Researcher: The target is the protein component of ribonuclease P from a gammaproteobacterium: MHDSQEQKLEFQLPKRCRLTGSAQFGAVFSQHKKVSNRHFRILVRYKHDQSDSRIGIIVSRRVSRKAVNRNRIKRQLREAFRLNRHKLKNMDLIVIAHRICETATNDELSGSVIKLLRKLES

The starting binder is a nanobody, numbered sequentially along its chain: EVQLVESGGGLVQAGGSLRLSCAASGFTVSNYDMYWYRQAPGKEREWVAAILLEGATMYADSVKGRFTISRDNSKNTVYLQMNSLKPEDTAVYYCNVLFFSEELSNDSYWGQGTQVTVSS

Predicted structure:
């Protein structure tokens, strides 16, 4: 029962809203703005077309050696993006987790990234 | 003056290895995200690898497991170790860094590039 609900949540963000492949990451790396706080740094590239905003997430082993914990952090970031993406116009994001995320609660992670996303809404 | 100088390219047989170097001057490499790109003849420049200021590394799907980006802060140098090379890895390889004066603007700096040729 609980595993089924978590699997459904993992599939709620469409694939078209995720950064995939070298070209998409490379475009953001080559030209971006940045915002940051204690938990995250976000690299953002504004697109000139009317395509969906997309997210790429970097949570390295330097943040946590436990894959379960890295996936927890990624899940919180994907959910925050999914719920707020209608407010984000035509952008590709790379969200990079800082080491302090290892011990942050789900509410702290969600609240922290939403504050950064608000900086990008204009 | 910011400068990036790539070296270590050459001709190598498929399955071989090369180590590229990017010597930086005018800034400290550990304070910035550093990137490798490549451009094959007739194709667009494509991202290959990143080493982020936080220490995380990322790779293009086509090179994962074969290439390793690293840095040596004492030499102010970034490396790309390329193993199990394939003919499709043939390209000019470029080192790259972005500087931000504010969140809104940046300057991009590129090296001259180093040619890698992989023969079958």
């Amino acid at each position: 029962m609980h595993d089924s609900q978590e699997q459904k949540l993992e599939f709620q963000l469409p694939k078209r809203c995720r950064l995939t492949g070298s070209a998409q990451f490379g475009a953001v790396f080559s030209q971006h703005k940045k915002v940051s706080n204690r938990h995250f740094r976000i690299l953002v590239r504004y697109k000139h077309d009317q395509s969906d905003s997309r997210i790429g997430i970097i949570v390295s082993r330097r943040v946590s050696r436990k894959a379960v914990n890295r996936n927890r952090i990624k899940r919180q970031l994907r959910e925050a993006f999914r719920l707020n993406r209608h407010k984000l116009k035509n952008m590709d994001l790379i969200v990079i987790a800082h080491r302090i995320c290892e011990t942050a609660t789900n509410d702290e992670l969600s609240g922290s990234v939403i504050k950064l996303l608000r900086k990008l809404e204009s | 003056e910011v400068q990036l100088v790539e070296s270590g390219g050459g001709l190598v047989q498929a399955g071989g290895s090369l180590r590229l170097s990017c010597a930086a001057s005018g800034f400290t490499v550990s304070n910035y995200d550093m990137y490798w790109y490549r451009q094959a003849p007739g194709k667009e420049r494509e991202w290959v690898a990143a080493i982020l200021l936080e220490g995380a590394t990322m790779y293009a799907d086509s090179v994962k497991g074969r290439f390793t980006i690293s840095r040596d802060n004492s030499k102010n140098t970034v490396y790309l170790q390329m193993n199990s090379l394939k003919p499709e890895d043939t390209a000019v390889y470029y080192c790259n860094v972005l500087f931000f004066s504010e969140e809104l603007s940046n300057d991009s700096y590129w090296g001259q590039g180093t040619q890698v040729t992989v023969s079958s």

How does it sit?

Modeller: All structures and binding effects here are predictions, not measurements. The binder's Y35, W47, A50 and M58 gather around F29 on a target helix. D33 in CDR1 and E54 in CDR2 form salt bridges with the target's R41, while L52 rests on the target's I96. CDR3 lies along the target's H32 to V35, which lead into a strand.

Researcher: The first trial is V29I/L104I. What happens?

Modeller: The modelled interaction gets stronger, and this becomes the parent. Binder position 29, in CDR1, makes no lasting contact either way. In CDR3, L104 lay against the target's K33, whereas I104 only grazes H32 and K33, and the binder's N106 loses a hydrogen bond. These contacts don't explain the gain.

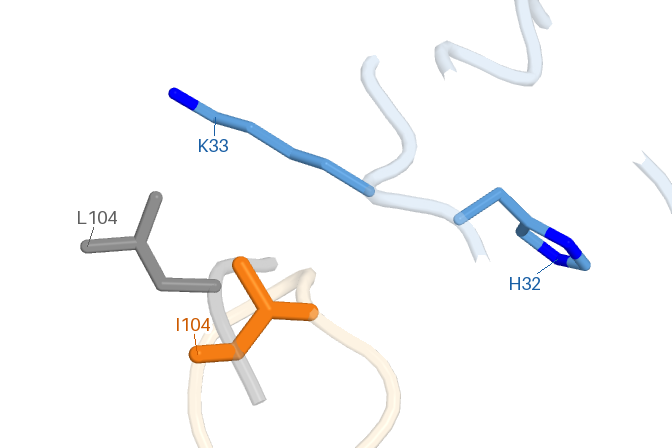
L104I beside the target's H32 and K33, with the old side chain gray, the new one orange and target residues blue. Each close-up shows one of several predicted models, with close polar atoms joined by dashes; the text counts only contacts that most of the models share.

Researcher: What about L52G/F100R?

Modeller: It is predicted to bind far worse, with no reliable pose. L52 covered the target's I96, and F100 in CDR3 leaned on its H32 and K34. Glycine removes a hydrophobic side chain, and arginine brings positive charge to an already basic surface. Either could be responsible.

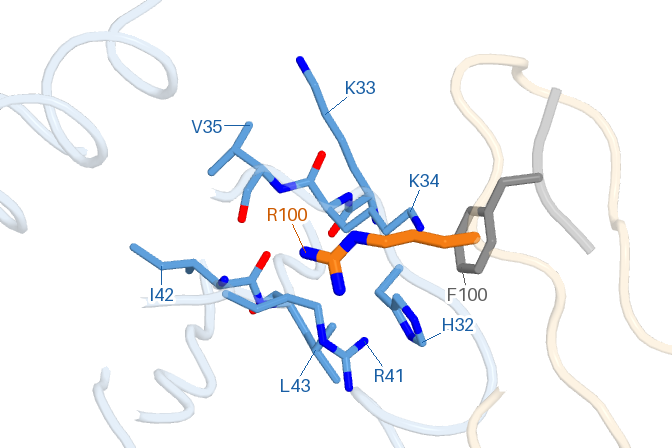
F100R laid onto the parent's pose, near the target's H32, K34 and R41.

Researcher: And L53R/F100Y?

Modeller: Predicted affinity falls. Y100 keeps phenylalanine's packing and adds a hydrogen bond to the target's H32. In CDR2, R53 lies against the target's R41 as leucine did, but puts positive charge near both R41 and K34. Repulsion is plausible, though tyrosine isn't tested alone.

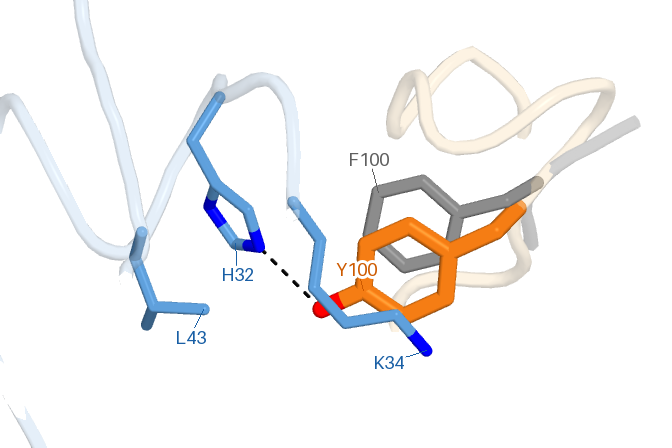
F100Y with the target's H32, K34 and L43.

Researcher: How does E54N/S105A fare?

Modeller: It ranks far worse and has no dependable pose. E54 paired with the target's R41 and hydrogen-bonded to its H98, while S105 in CDR3 bonded to the backbone of the target's H32. Asparagine lacks the charge and alanine the hydroxyl, so both polar attachments may suffer.

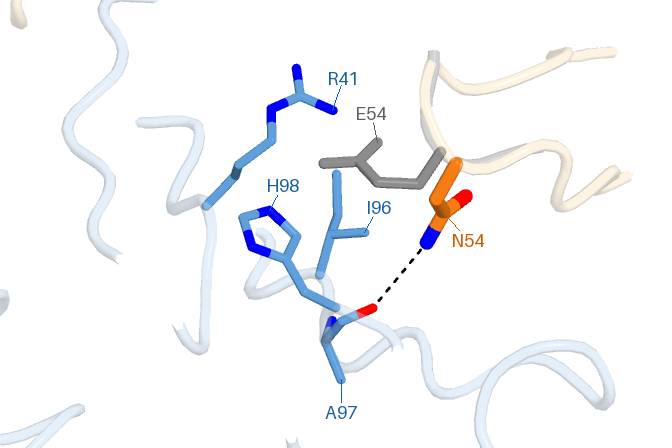
E54N with the target's R41, I96 and H98.

Researcher: What does D33L/G55E do?

Modeller: It is expected to reduce affinity sharply, and its placement is uncertain. Leucine cannot replace D33's salt bridge to the target's R41. G55 only brushed the target's R62, but glycine may permit a CDR2 backbone shape that glutamate resists.

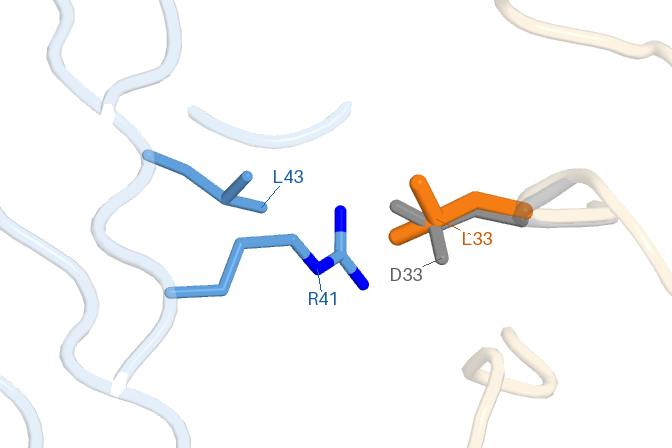
D33L laid onto the parent's pose, beside the target's R41 and L43.

Researcher: Next is L53M/S108D.

Modeller: This pair is predicted to bind better and is carried forward. M53 packs against the target's R41 as leucine did, offering a flexible, uncharged surface. In CDR3, S108 had no steady contact, and D108 just reaches the target's K34. The pose also shifts: the binder's W47 leaves the target's S22 for S30, Y37 bonds to the backbone of the target's F29, and A50 loses its contact there. Neither substitution can take sole credit.

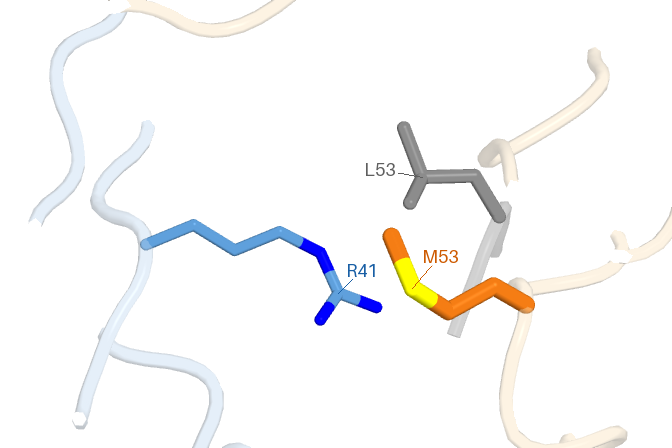
L53M beside the target's R41.

Researcher: What comes of E103F/N106Y, both in CDR3?

Modeller: The modelled interaction gets much weaker. Position 103 skims the target's K34 and V35 either way, and Y106 settles against its K33, which asparagine hardly reached. Elsewhere, the binder's W47 and K64 lose hydrogen bonds to the target's S30 and S22, and F100 leaves the target's R41. The added rings may disturb the wider fit.

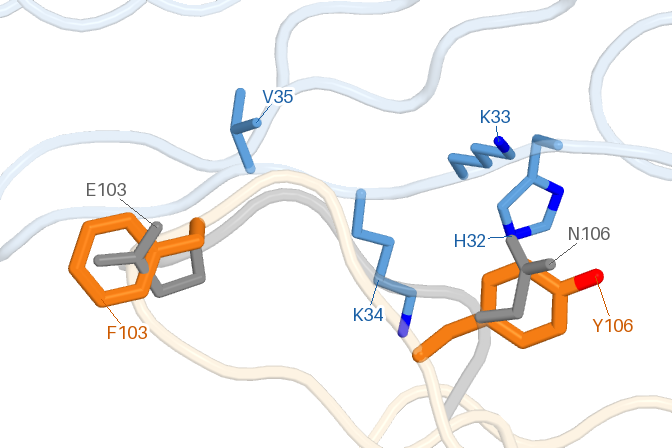
N106Y and E103F along the target's H32 to V35.

Researcher: And N31D/L98P?

Modeller: Predicted affinity falls steeply, with no convincing pose. N31 in CDR1 had no regular partner, but L98 rested on the target's H32 and K34. Proline shortens that side chain and removes a backbone hydrogen-bond donor, which could distort the base of CDR3.

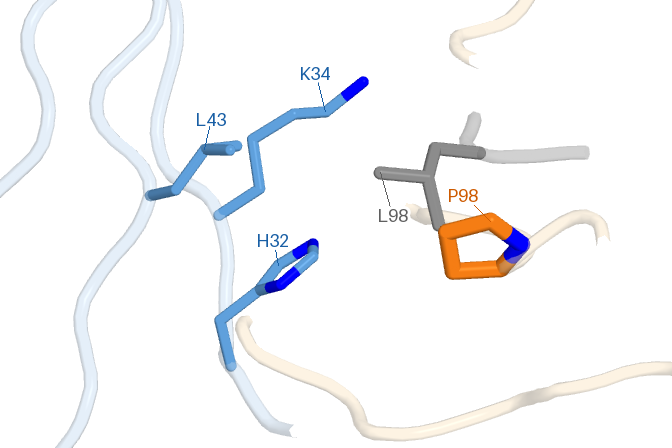
L98P with the target's H32, K34 and L43.

Researcher: How about E54S/D108Y?

Modeller: It ranks far below the parent. The salt bridge from E54 to the target's R41 disappears, and serine only brushes the target's S60 and R62. Y108 trades a faint contact with the target's K34 for a hydrogen bond to H32, while the binder's L52 and F100 lose hydrophobic contacts. The new bond apparently cannot offset those losses.

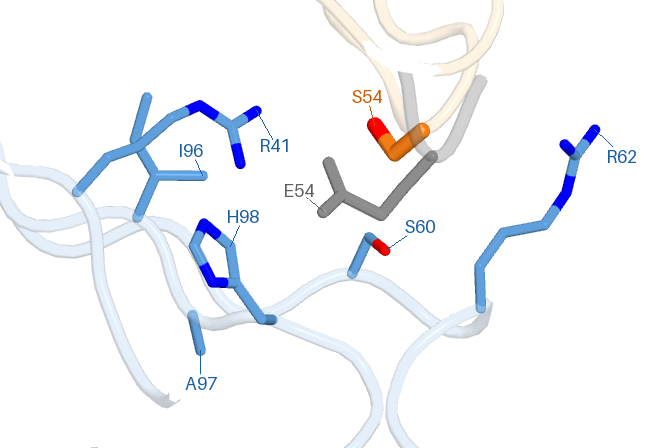
E54S with the target's R41, S60 and R62.

Researcher: Then E54T/S105V?

Modeller: It is predicted to bind much worse, and no pose is trustworthy. Threonine also gives up the salt bridge to the target's R41. In this parent, S105 pairs backbone to backbone with the target's K34, and branched valine might upset that fit. The results with asparagine, serine and threonine suggest that position 54 needs its charge, though each came with another substitution.

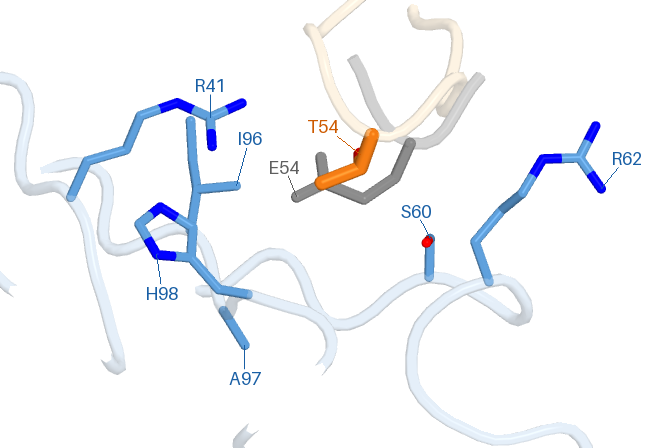
E54T with the target's R41, S60 and R62.

Researcher: What happens with N106L/D107A?

Modeller: The modelled interaction weakens greatly, leaving the pose unresolved. In CDR3, N106 lightly touched the target's H32 to K34, and D107 made a hydrogen bond to K34 through the backbone. Those contacts explain little, though losing polarity and negative charge beside lysines may hurt.

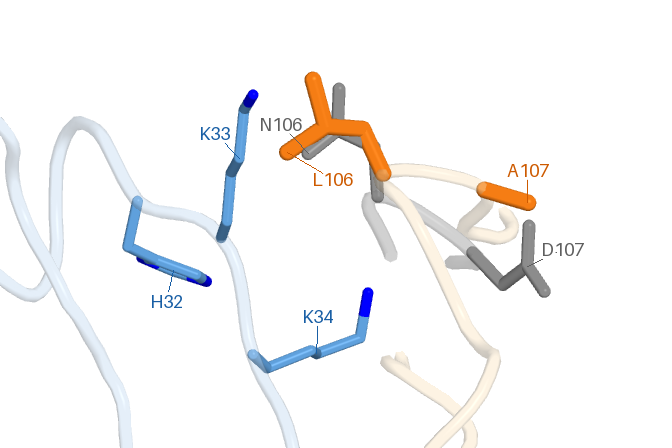
N106L and D107A laid onto the parent's pose, by the target's H32, K33 and K34.

Researcher: And A56D/D108M?

Modeller: This is expected to enhance affinity, and it becomes the parent. A56 in CDR2 had no stable contact, whereas D56 packs against and hydrogen-bonds to the target's S60, which the binder's E54 now touches too. M108 merely grazes the target's H32 instead of K34. A carboxylate accepting a bond from serine is the more evident explanation, but it isn't isolated.

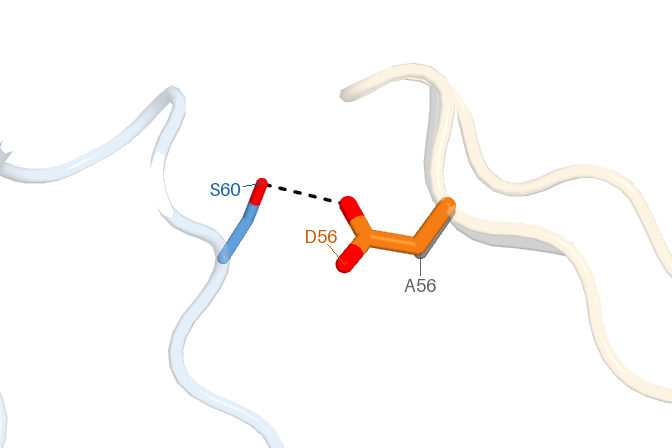
A56D beside the target's S60.

Researcher: What does G55V/S105G give?

Modeller: It ranks worse. V55 gains packing on the target's R62, where glycine had no steady contact. G105 keeps the backbone pairing with the target's K34 but loses serine's additional hydrogen bond. The binder's F99 gains a bond to K34, while D107 loses one and F100 leaves the target's V35 and L43. CDR3 may sit less well without serine.

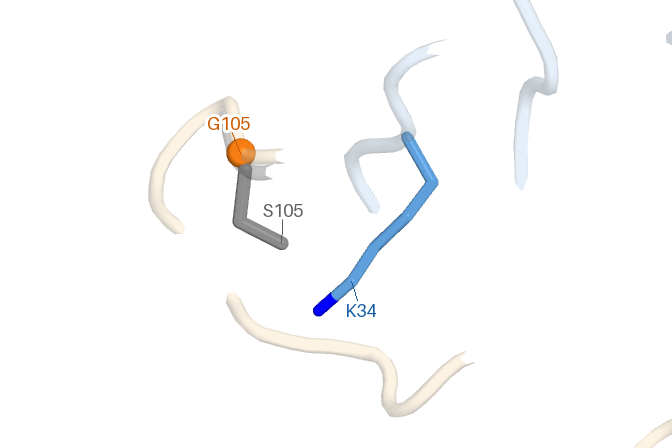
S105G beside the target's K34.

Researcher: How does D33T/N106H do?

Modeller: Predicted affinity drops a long way, and no reliable pose emerges. Threonine cannot keep D33's salt bridge to the target's R41, and histidine replaces an asparagine that now packs against the target's K33. The lost charge fits the earlier D33L result, but every replacement of N106 has also been part of a large drop.

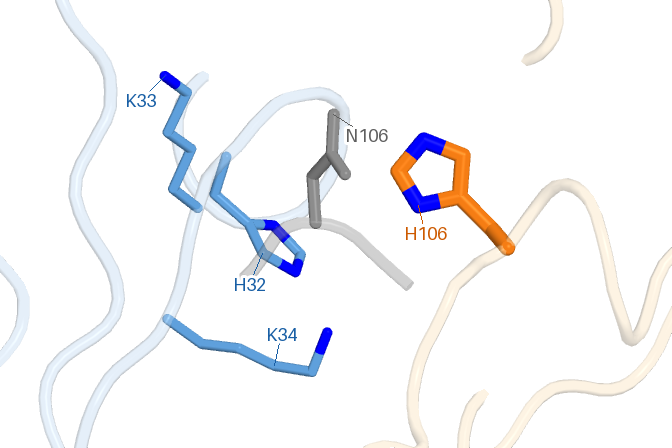
N106H laid onto the parent's pose, near the target's H32, K33 and K34.

Researcher: What about E103G/S105T?

Modeller: It is predicted to bind far worse. Position 103 still only skims the target's K34 and V35. T105 keeps the backbone pairing with K34 but, despite its hydroxyl, loses the additional bond. The binder's W47 and K64 also lose hydrogen bonds, although Y37 and D61 gain contacts. Threonine's extra methyl or glycine's flexibility may unsettle the loop.

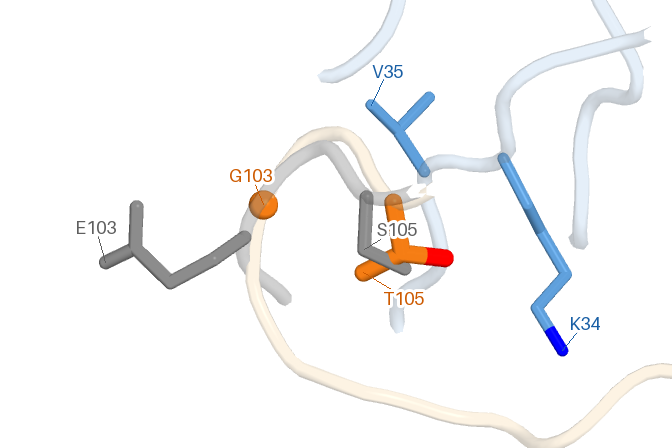
S105T and E103G with the target's K34 and V35.

Researcher: Which design is best overall?

Modeller: The one carrying V29I/L53M/A56D/L104I/S108M, which ranks far better than the start and has a confidently predicted interface: EVQLVESGGGLVQAGGSLRLSCAASGFTISNYDMYWYRQAPGKEREWVAAILMEGDTMYADSVKGRFTISRDNSKNTVYLQMNSLKPEDTAVYYCNVLFFSEEISNDMYWGQGTQVTVSS

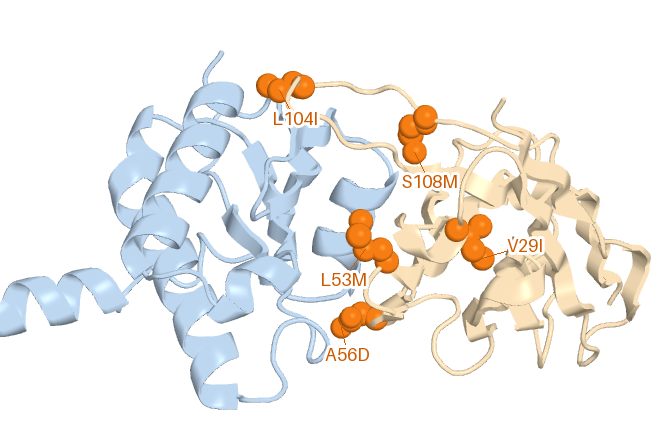
The whole final complex, with the target pale blue, the binder pale orange and side chains that differ from the start as orange spheres.

Researcher: So what does this target want from a binder?

Modeller: The predictions favor acidic side chains at binder positions 33 and 54, both pairing with the target's R41, and an uncharged one such as methionine at 53. Aspartate at 56 suits the target's S60. The binder's aromatic Y35 and W47 and hydrophobic M58 cover the target's F29, while L52 meets its I58 and I96.

In CDR3, they favor hydrophobic L98, F100 and I104. F100 spans the target's K34 to S36, R41 and L43, and I104 reaches its K119 and L120. The binder's S101 and S105 pair backbone to backbone with the target's S36 and K34, and the small, polar S105 adds a further bond.

The predictions argue against adding positive charge near the target's K34 and R41, neutralizing either salt bridge, putting proline at binder position 98, or replacing G55, E103, S105 or N106. Since all substitutions came in pairs, each single-position preference remains an inference.